# Fitting a helical minibinder to an HU protein

A surface that combines exposed hydrocarbon with positive charge poses a double problem: a binder must shield the nonpolar groups from water while leaving the charged ones with polar partners. The target here, an HU family DNA-binding protein from the Terrabacteria group, presented such a site, with phenylalanines and aliphatic side chains alongside arginine-bearing strands.

Target sequence: MTKQEFVDQVANSSGLGKSEAGKAVDSVLQVIEETLSRGGEVAFTGFGKFSVADRGARQGVNPQTGERIQIAASRVPRFSAGSSLKSAVKSGAGAPGGGEPGGGFGG

Starting 90-residue minibinder: SPGRRAVRRTQRALQRLLDDDAEFVREQDAELTRLEALGAPEEDFERVEQRMLEGGFIRLVQFMTLMALLRRAQRQAAREEAAEAAAGSQ

Modelled complex:
């Protein structure tokens, strides 16, 4: 999905005009980028976070020669999905108190 | 029940989205490793990083949408279960 296709879907689902939806998407991306550039994080509780992840120094393989190489440490932007998303696929999480309606107890 | 079927369908869609996101991250990490091995110019790294940022945000919004649909489906299933229990108690 392209950024423009995404903006179109946001406009449709929110009732915003396409220009307004585009500005909103651009503003969110800009805030995330600026926050990460200062070493911060952007957290969306229940969904995940944007952070700067370390790609630690490691051994790699030159894909052209097959030679082992030392890859220097680096920092990259990363979205990490939250545990609640992963739980939702396993148990239907998001339904607090997943027991039966109260009529089932005391039987 | 319609509600329980909607829950399962939405959970499958959410699982596919999680799998697609994991594959996307692996692909971008592999590309970064390849660019590092080649000594690629900074512009190539910046392009991958921008893709990771935009892709992550798109996935986030898709996750939020699917979770809203899941919660709606779960409320419907709970209402169906409550109605079924009430009918059975006669």
């Amino acid at each position: 999905m392209t950024k423009q296709e995404f903006v179109d879907q946001v406009a449709n689902s929110s009732g915003l005009g396409k220009s307004e939806a585009g500005k909103a998407v651009d503003s969110v991306l800009q805030v995330i980028e600026e926050t990460l550039s200062r070493g911060g994080e952007v957290a969306f509780t229940g969904f995940g976070k944007f952070s700067v992840a370390d790609r630690g120094a490691r051994q790699g393989v030159n894909p052209q020669t097959g030679e082992r190489i030392q890859i220097a440490a680096s920092r990259v932007p990363r979205f990490s999905a939250g545990s609640s998303l992963k739980s939702a696929v396993k148990s239907g999480a998001g339904a607090p108190g997943g027991g039966e309606p109260g009529g089932g107890f005391g039987g | 029940s319609p509600g329980r079927r909607a829950v399962r369908r939405t959970q499958r869609a959410l699982q596919r989205l999680l799998d697609d996101d994991a594959e996307f991250v692996r692909e971008q990490d592999a590309e970064l490793t390849r660019l590092e091995a080649l000594g690629a110019p900074e512009e190539d790294f910046e392009r991958v990083e921008q893709r990771m940022l935009e892709g992550g945000f798109i996935r986030l919004v898709q996750f939020m949408t699917l979770m809203a649909l899941l919660r709606r489906a779960q409320r419907q299933a709970a209402r169906e279960e409550a109605a079924e229990a009430a009918a059975g108690s006669q």

Every change in binding described here was calculated from predicted structures, and neither structures nor outcomes were measured.

Binder helix 1 initially ran from target V89 past R78, R55 and R58 to the loop at P63. Helix 2 lay against target F6, F44, F47, F50 and F79. Each round made replacements in the baseline, the best design so far, and was judged against it. Replacements always refer to the binder.

## Round 1: L32V/I58E

With L32V/I58E, computed binding went down sharply. Binder L32 had rested against target R55, and I58 against target F6. The variant had no reliable pose. A carboxylate beside an aromatic ring may have been costly, although the shorter valine could also have contributed.

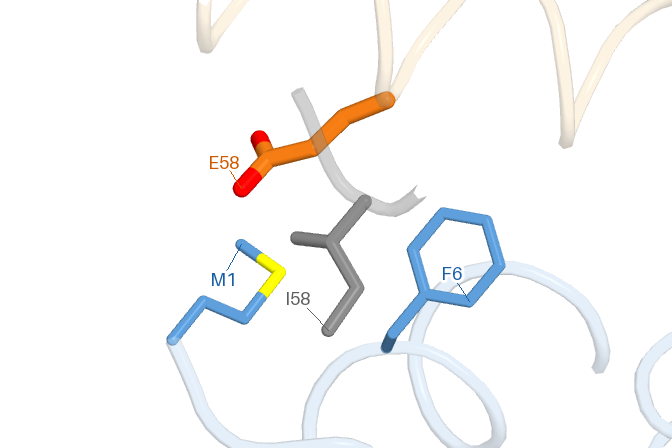
I58E near target M1 and F6, with the old side chain gray, the new one orange and target residues blue. These views use one predicted model apiece and draw its polar contacts as dashes; the text goes by what most predictions agree on, which may be fewer bonds.

## Round 2: L14F/M67E

L14F/M67E was predicted to bind far worse. Binder L14 had touched target V89, while M67 lay among target F47, L85 and A88. No dependable complex emerged, so crowding by phenylalanine and burial of glutamate's charge remained only possible explanations.

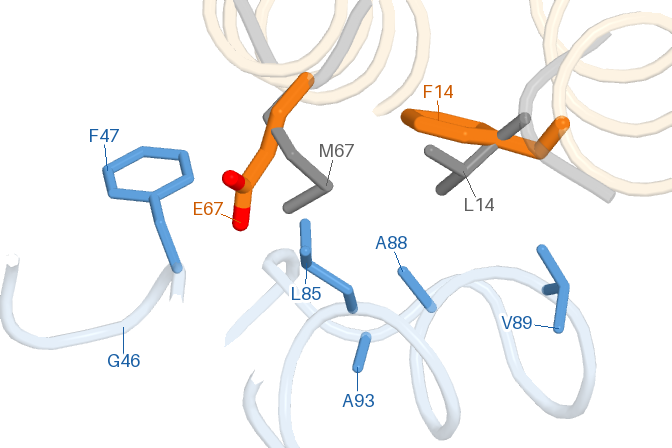
L14F/M67E overlaid on the baseline pose, near target F47, L85, A88 and V89.

## Round 3: Q15V/Q74V

Q15V/Q74V greatly underperformed in silico. Binder Q15 had contacted target V89, and Q74 had hydrogen-bonded to the backbone of target G92 and A95. Valine lacks a hydrogen-bonding side chain and suits helices less well, which may explain why the variant could not be placed convincingly.

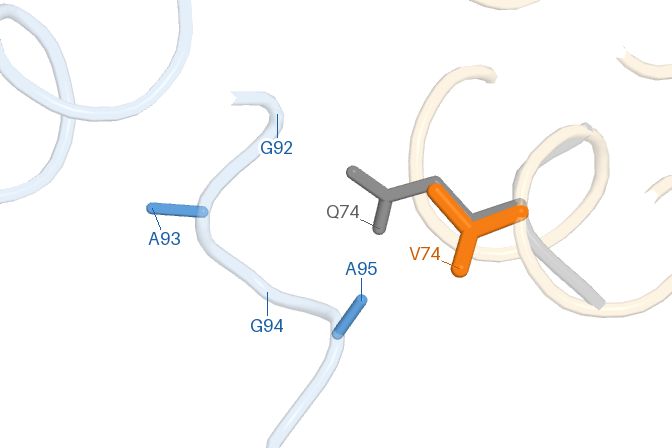
Q74V overlaid on the baseline pose, near target G92 and A95.

## Round 4: E36Y/F63E

E36Y/F63E sent computed binding steeply down. Binder E36 had formed salt bridges with target R55 and R58, while F63 lay against target F79 and L85. The pair removed a charge from basic surroundings and put one in nonpolar surroundings. Either could have left the pose unresolved.

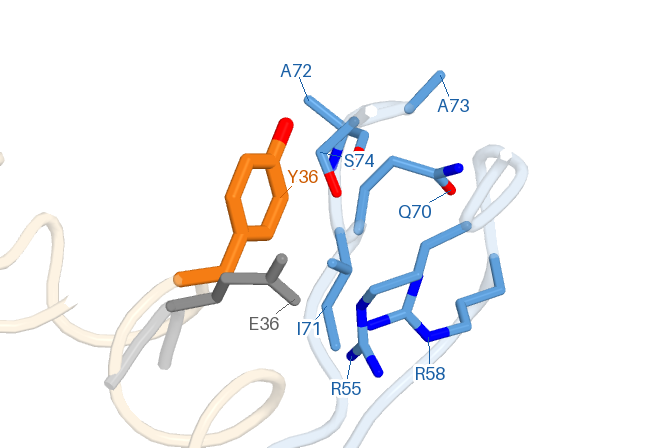
E36Y overlaid on the baseline pose, near target R55, R58 and I71.

## Round 5: D29S/E36N

The D29S/E36N variant was predicted to bind much worse. Binder D29 had paired with target R55 and R78, and E36 with target R55 and R58. With both acids replaced by neutral residues, no credible pose remained, suggesting that polarity alone could not substitute for charge.

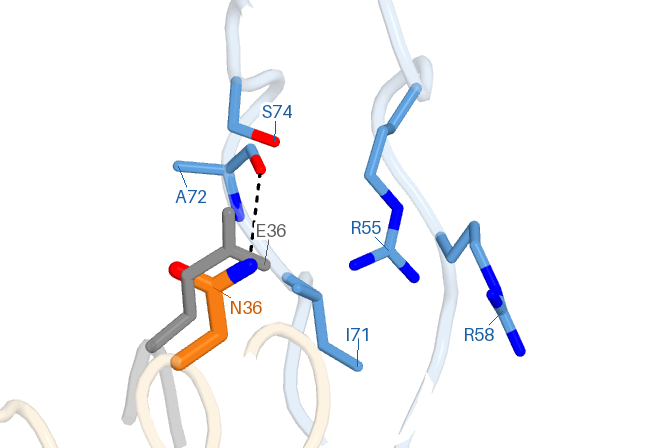
E36N beside target R55, R58 and I71.

## Round 6: Q15E/M67L

Computed binding fell markedly with Q15E/M67L. Binder Q15 had met target V89, and M67 the patch around target F47. The new arrangement was uncertain. Glutamate added charge near a nonpolar residue, while branched leucine may have lacked methionine's flexible reach.

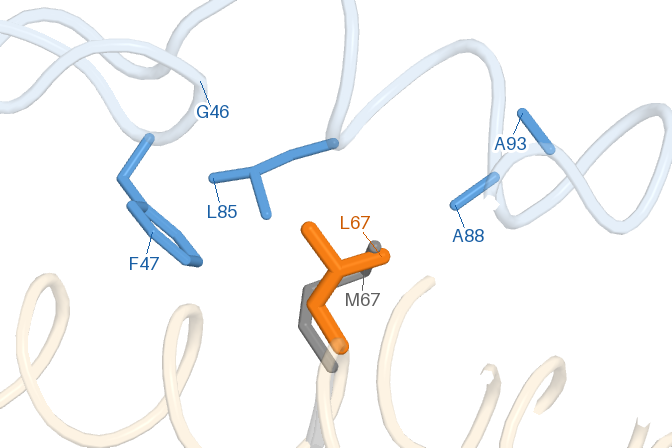
M67L overlaid on the baseline pose, near target F47, L85 and A88.

## Round 7: T33V/E81R

T33V/E81R underperformed in silico by a wide margin. Binder T33 had hydrogen-bonded to target R55 and R58, whereas E81 had no persistent contact. Valine puts a methyl group in place of threonine's hydroxyl, making it the likelier cause, though no trustworthy pose was available. The starting design remained the baseline.

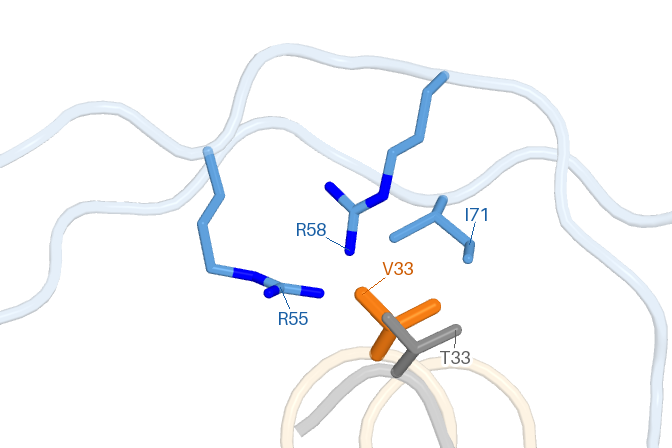
T33V overlaid on the baseline pose, near target R55 and R58.

## Round 8: A37L/F63L

A37L/F63L was predicted to bind better and became the baseline. In helix 1, A37 had touched target P63. The longer L37 reached target G60, V61 and I71 and made a backbone hydrogen bond with N62. Binder L63 kept phenylalanine's partners, target F79 and L85.

Helix 2 also adjusted: M52 gained target V76, E54 gained target K3, and L53 exchanged target I32 and F50 for P77. Fuller packing at position 37 plausibly helped, but neither replacement was tested alone.

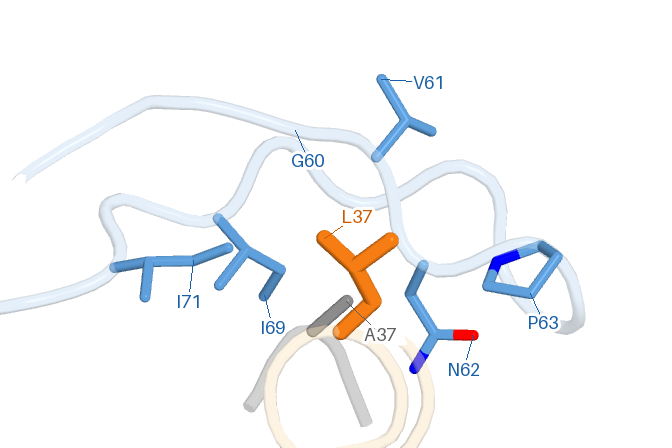
A37L among target G60, V61, N62, P63 and I71.

## Round 9: D29S/E36D

With D29S/E36D, computed binding dropped far below the baseline's. Both original acids had formed salt bridges with target R55, and binder E36 also with target R58. Although aspartate preserved the charge at position 36, the variant had no settled pose. Shorter reach there, or lost charge at position 29, could account for this.

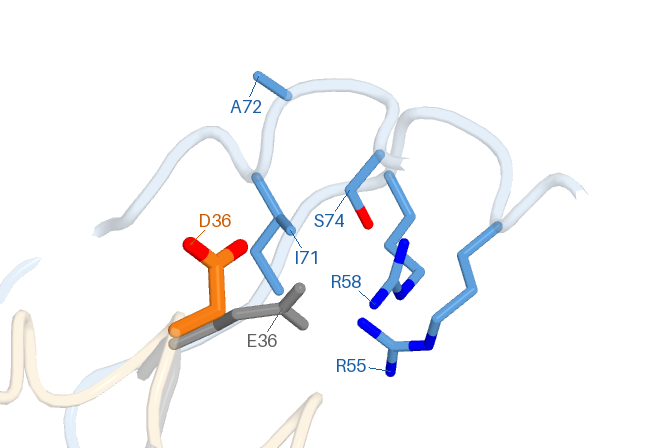
E36D overlaid on the baseline pose, near target R55 and R58.

## Round 10: L37I/I58E

L37I/I58E underperformed in silico and was set aside. Binder I37 met target I69 in place of leucine's partners, while E58 lost target F6 and only grazed M1. Binder Q11, Q15 and L38 also lost contacts, though R59 and L63 gained some. Branching nearer the backbone at position 37 and charge at position 58 may each have spoiled the fit.

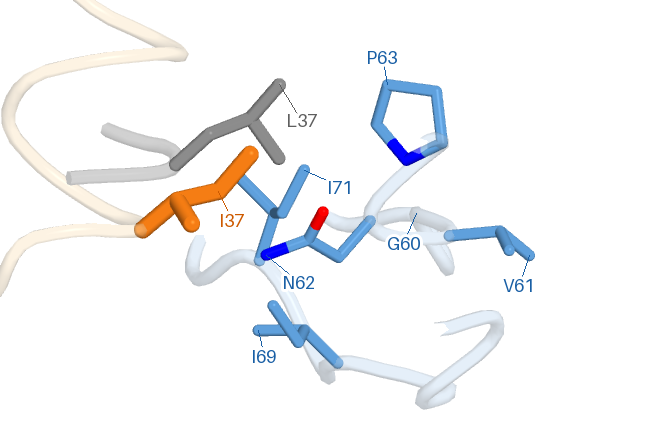
L37I among target G60, V61, I69 and I71.

## Round 11: D29Q/Q74Y

D29Q/Q74Y was predicted to bind far worse. Binder D29 had held a salt bridge to target R55, while Q74 by now only brushed the target near G92. The variant's placement was unreliable. Lost charge offered the simpler explanation, but tyrosine's bulk could not be excluded.

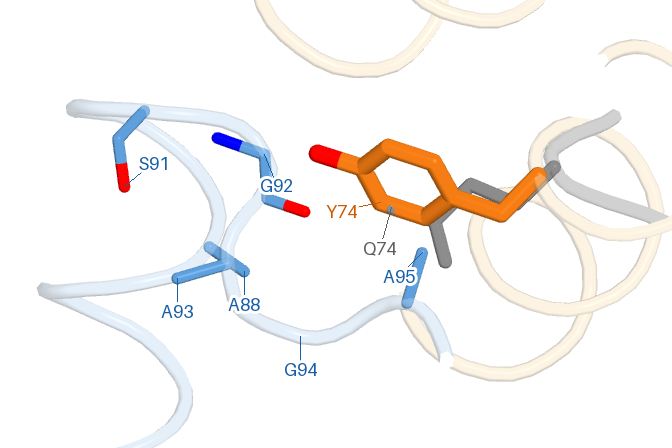
Q74Y overlaid on the baseline pose, near target G92, G94 and A95.

## Round 12: G56S/R59Q

Computed binding went down with G56S/R59Q. Binder G56 had scarcely reached target F50 and F79, whereas serine pressed against F50. Position 59 had no lasting contact before or after. Binder L53 changed partners, L63 lost target F79, and E54 lost target K3, suggesting that added volume disturbed the seating of helix 2.

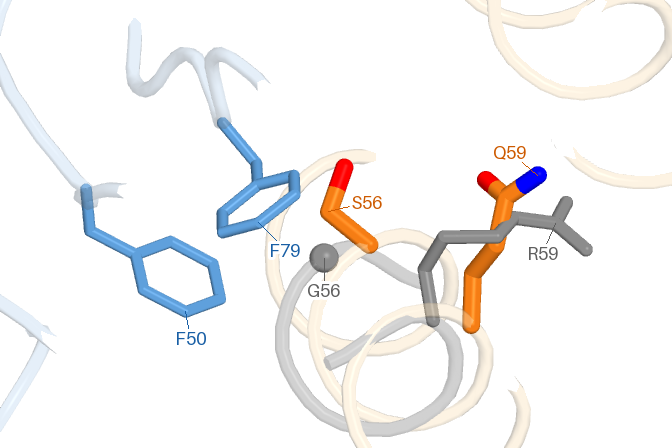
G56S/R59Q with target F50 and F79.

## Round 13: F57L/T65K

F57L/T65K outperformed the baseline in silico and was carried forward. Binder L57 kept phenylalanine's contacts with target F6, V28 and L29, so this hydrophobic patch apparently did not require a ring. Binder K65 just skimmed target Q9, where threonine had made no steady contact. These small differences did not explain the gain.

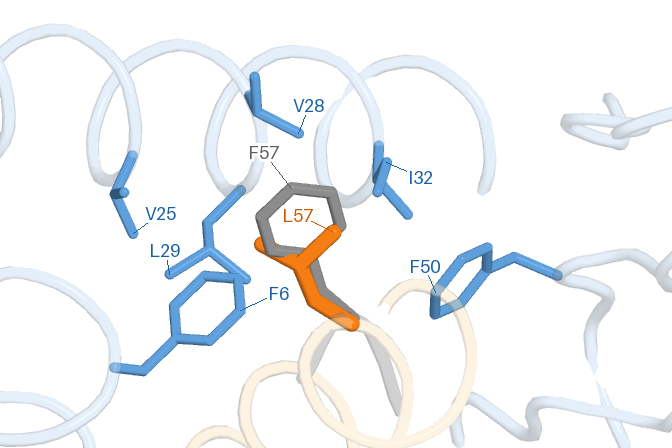
F57L against target F6, V28 and L29.

## Round 14: L37Q/I58R

L37Q/I58R brought a large fall in computed binding. Binder L37 had nestled against target V61, I69 and I71, and I58 against target M1 and F6. No convincing complex was found, consistent with the cost of putting strongly hydrated groups against nonpolar surfaces.

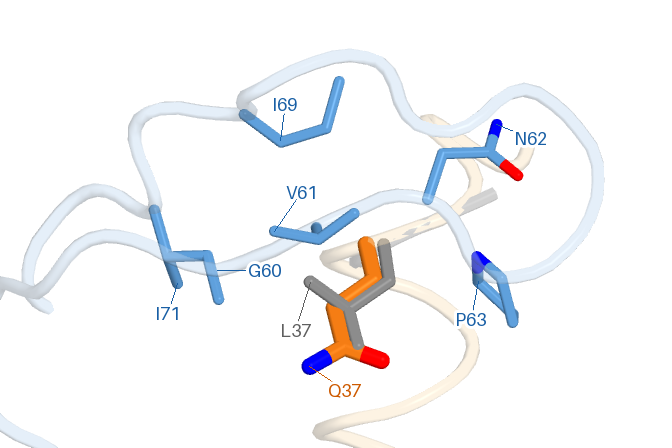
L37Q overlaid on the baseline pose, near target V61, I69 and I71.

## Round 15: L53M/R59M

L53M/R59M left computed binding essentially unchanged and was not adopted. Binder M53 retained target E33 and P77 and added I32. Binder M59 touched target F79, as arginine did in this baseline. Methionine seemed an adequate substitute, with any gain perhaps offset when binder L32 lost target V76 and E54 lost target L29.

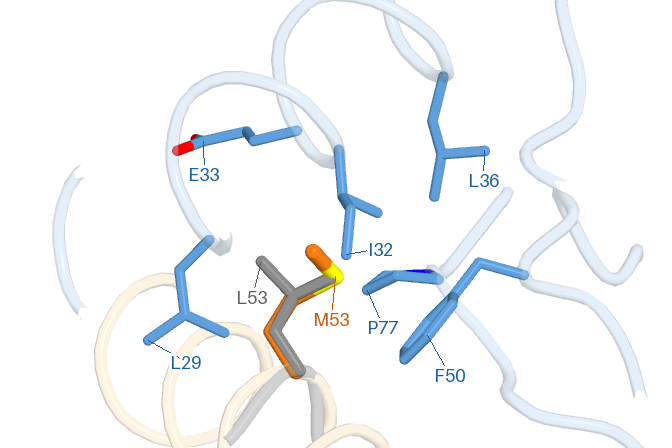
L53M beside target I32, E33 and P77.

## Round 16: G56D/Q74H

G56D/Q74H was predicted to bind much worse. Where glycine had hardly touched, binder D56 lay against target F50 and F79 and hydrogen-bonded to the latter's backbone. Binder L63 lost target F79, and H74 made only glancing contacts where glutamine had no steady ones. Stripping water from a carboxylate beside aromatic rings may have cost more than the hydrogen bond returned.

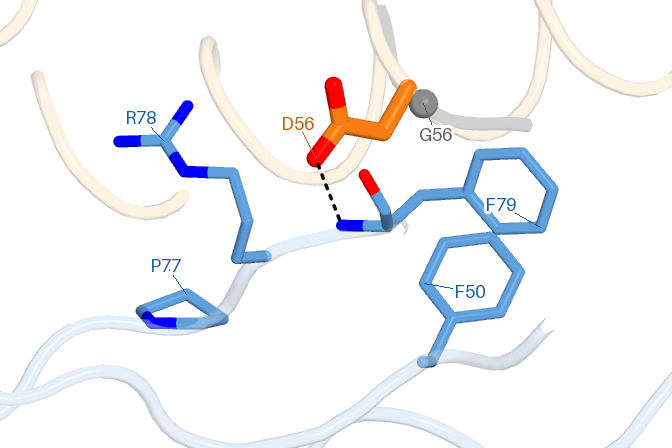
G56D beside target F50 and F79.

## Round 17: D21Y/F45H

With D21Y/F45H, computed binding went up, and both replacements were kept. Binder D21 had only grazed target F79. Tyrosine packed against that residue and hydrogen-bonded to its backbone, while binder L18 gained target L85. Position 45 had no steady contact in either form. Tyrosine, offering a ring and an uncharged hydrogen-bonding group, was a plausible contributor, though its effect was not isolated.

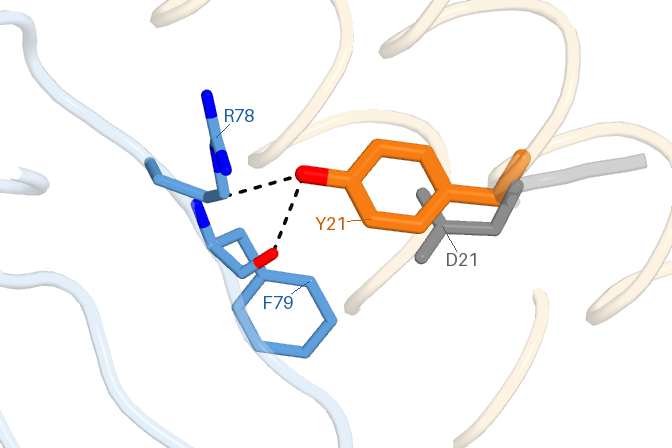
D21Y beside target R78 and F79.

## The resulting design

The best design carried D21Y/A37L/F45H/F57L/F63L/T65K and was predicted to bind far better than the start, with a confidently modelled interface.

Final sequence: SPGRRAVRRTQRALQRLLDDYAEFVREQDAELTRLELLGAPEEDHERVEQRMLEGGLIRLVQLMKLMALLRRAQRQAAREEAAEAAAGSQ

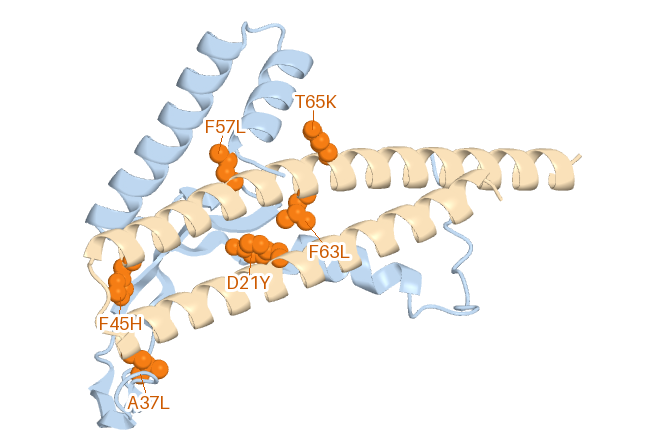
The final complex, with the target pale blue, the binder pale orange and side chains that differ from the start as orange spheres.

## What this target wants from a binder

Because replacements came in pairs, preferences at single positions remained inferences. On binder helix 1, the predictions favored D29, T33 and E36, an acid, a hydroxyl and a longer acid, facing target R55 and R58. They also favored leucine at 37 against target V61 and I71, and tyrosine at 21 against target F79. Binder Q11, L14, Q15 and L18 held the target helix around V89.

On helix 2, the predictions favored a nonpolar face of L57, I58, L60, V61, L63, M64 and M67 over the target's phenylalanine-rich surface. Leucine sufficed at 57 and 63, methionine was tolerated at 53 and 59, and glycine fared best at 56.

The predictions argued against charge at binder positions 56, 58, 63 and 67, against isoleucine or glutamine at 37, and against neutralizing or shortening the acids that met the target's arginines.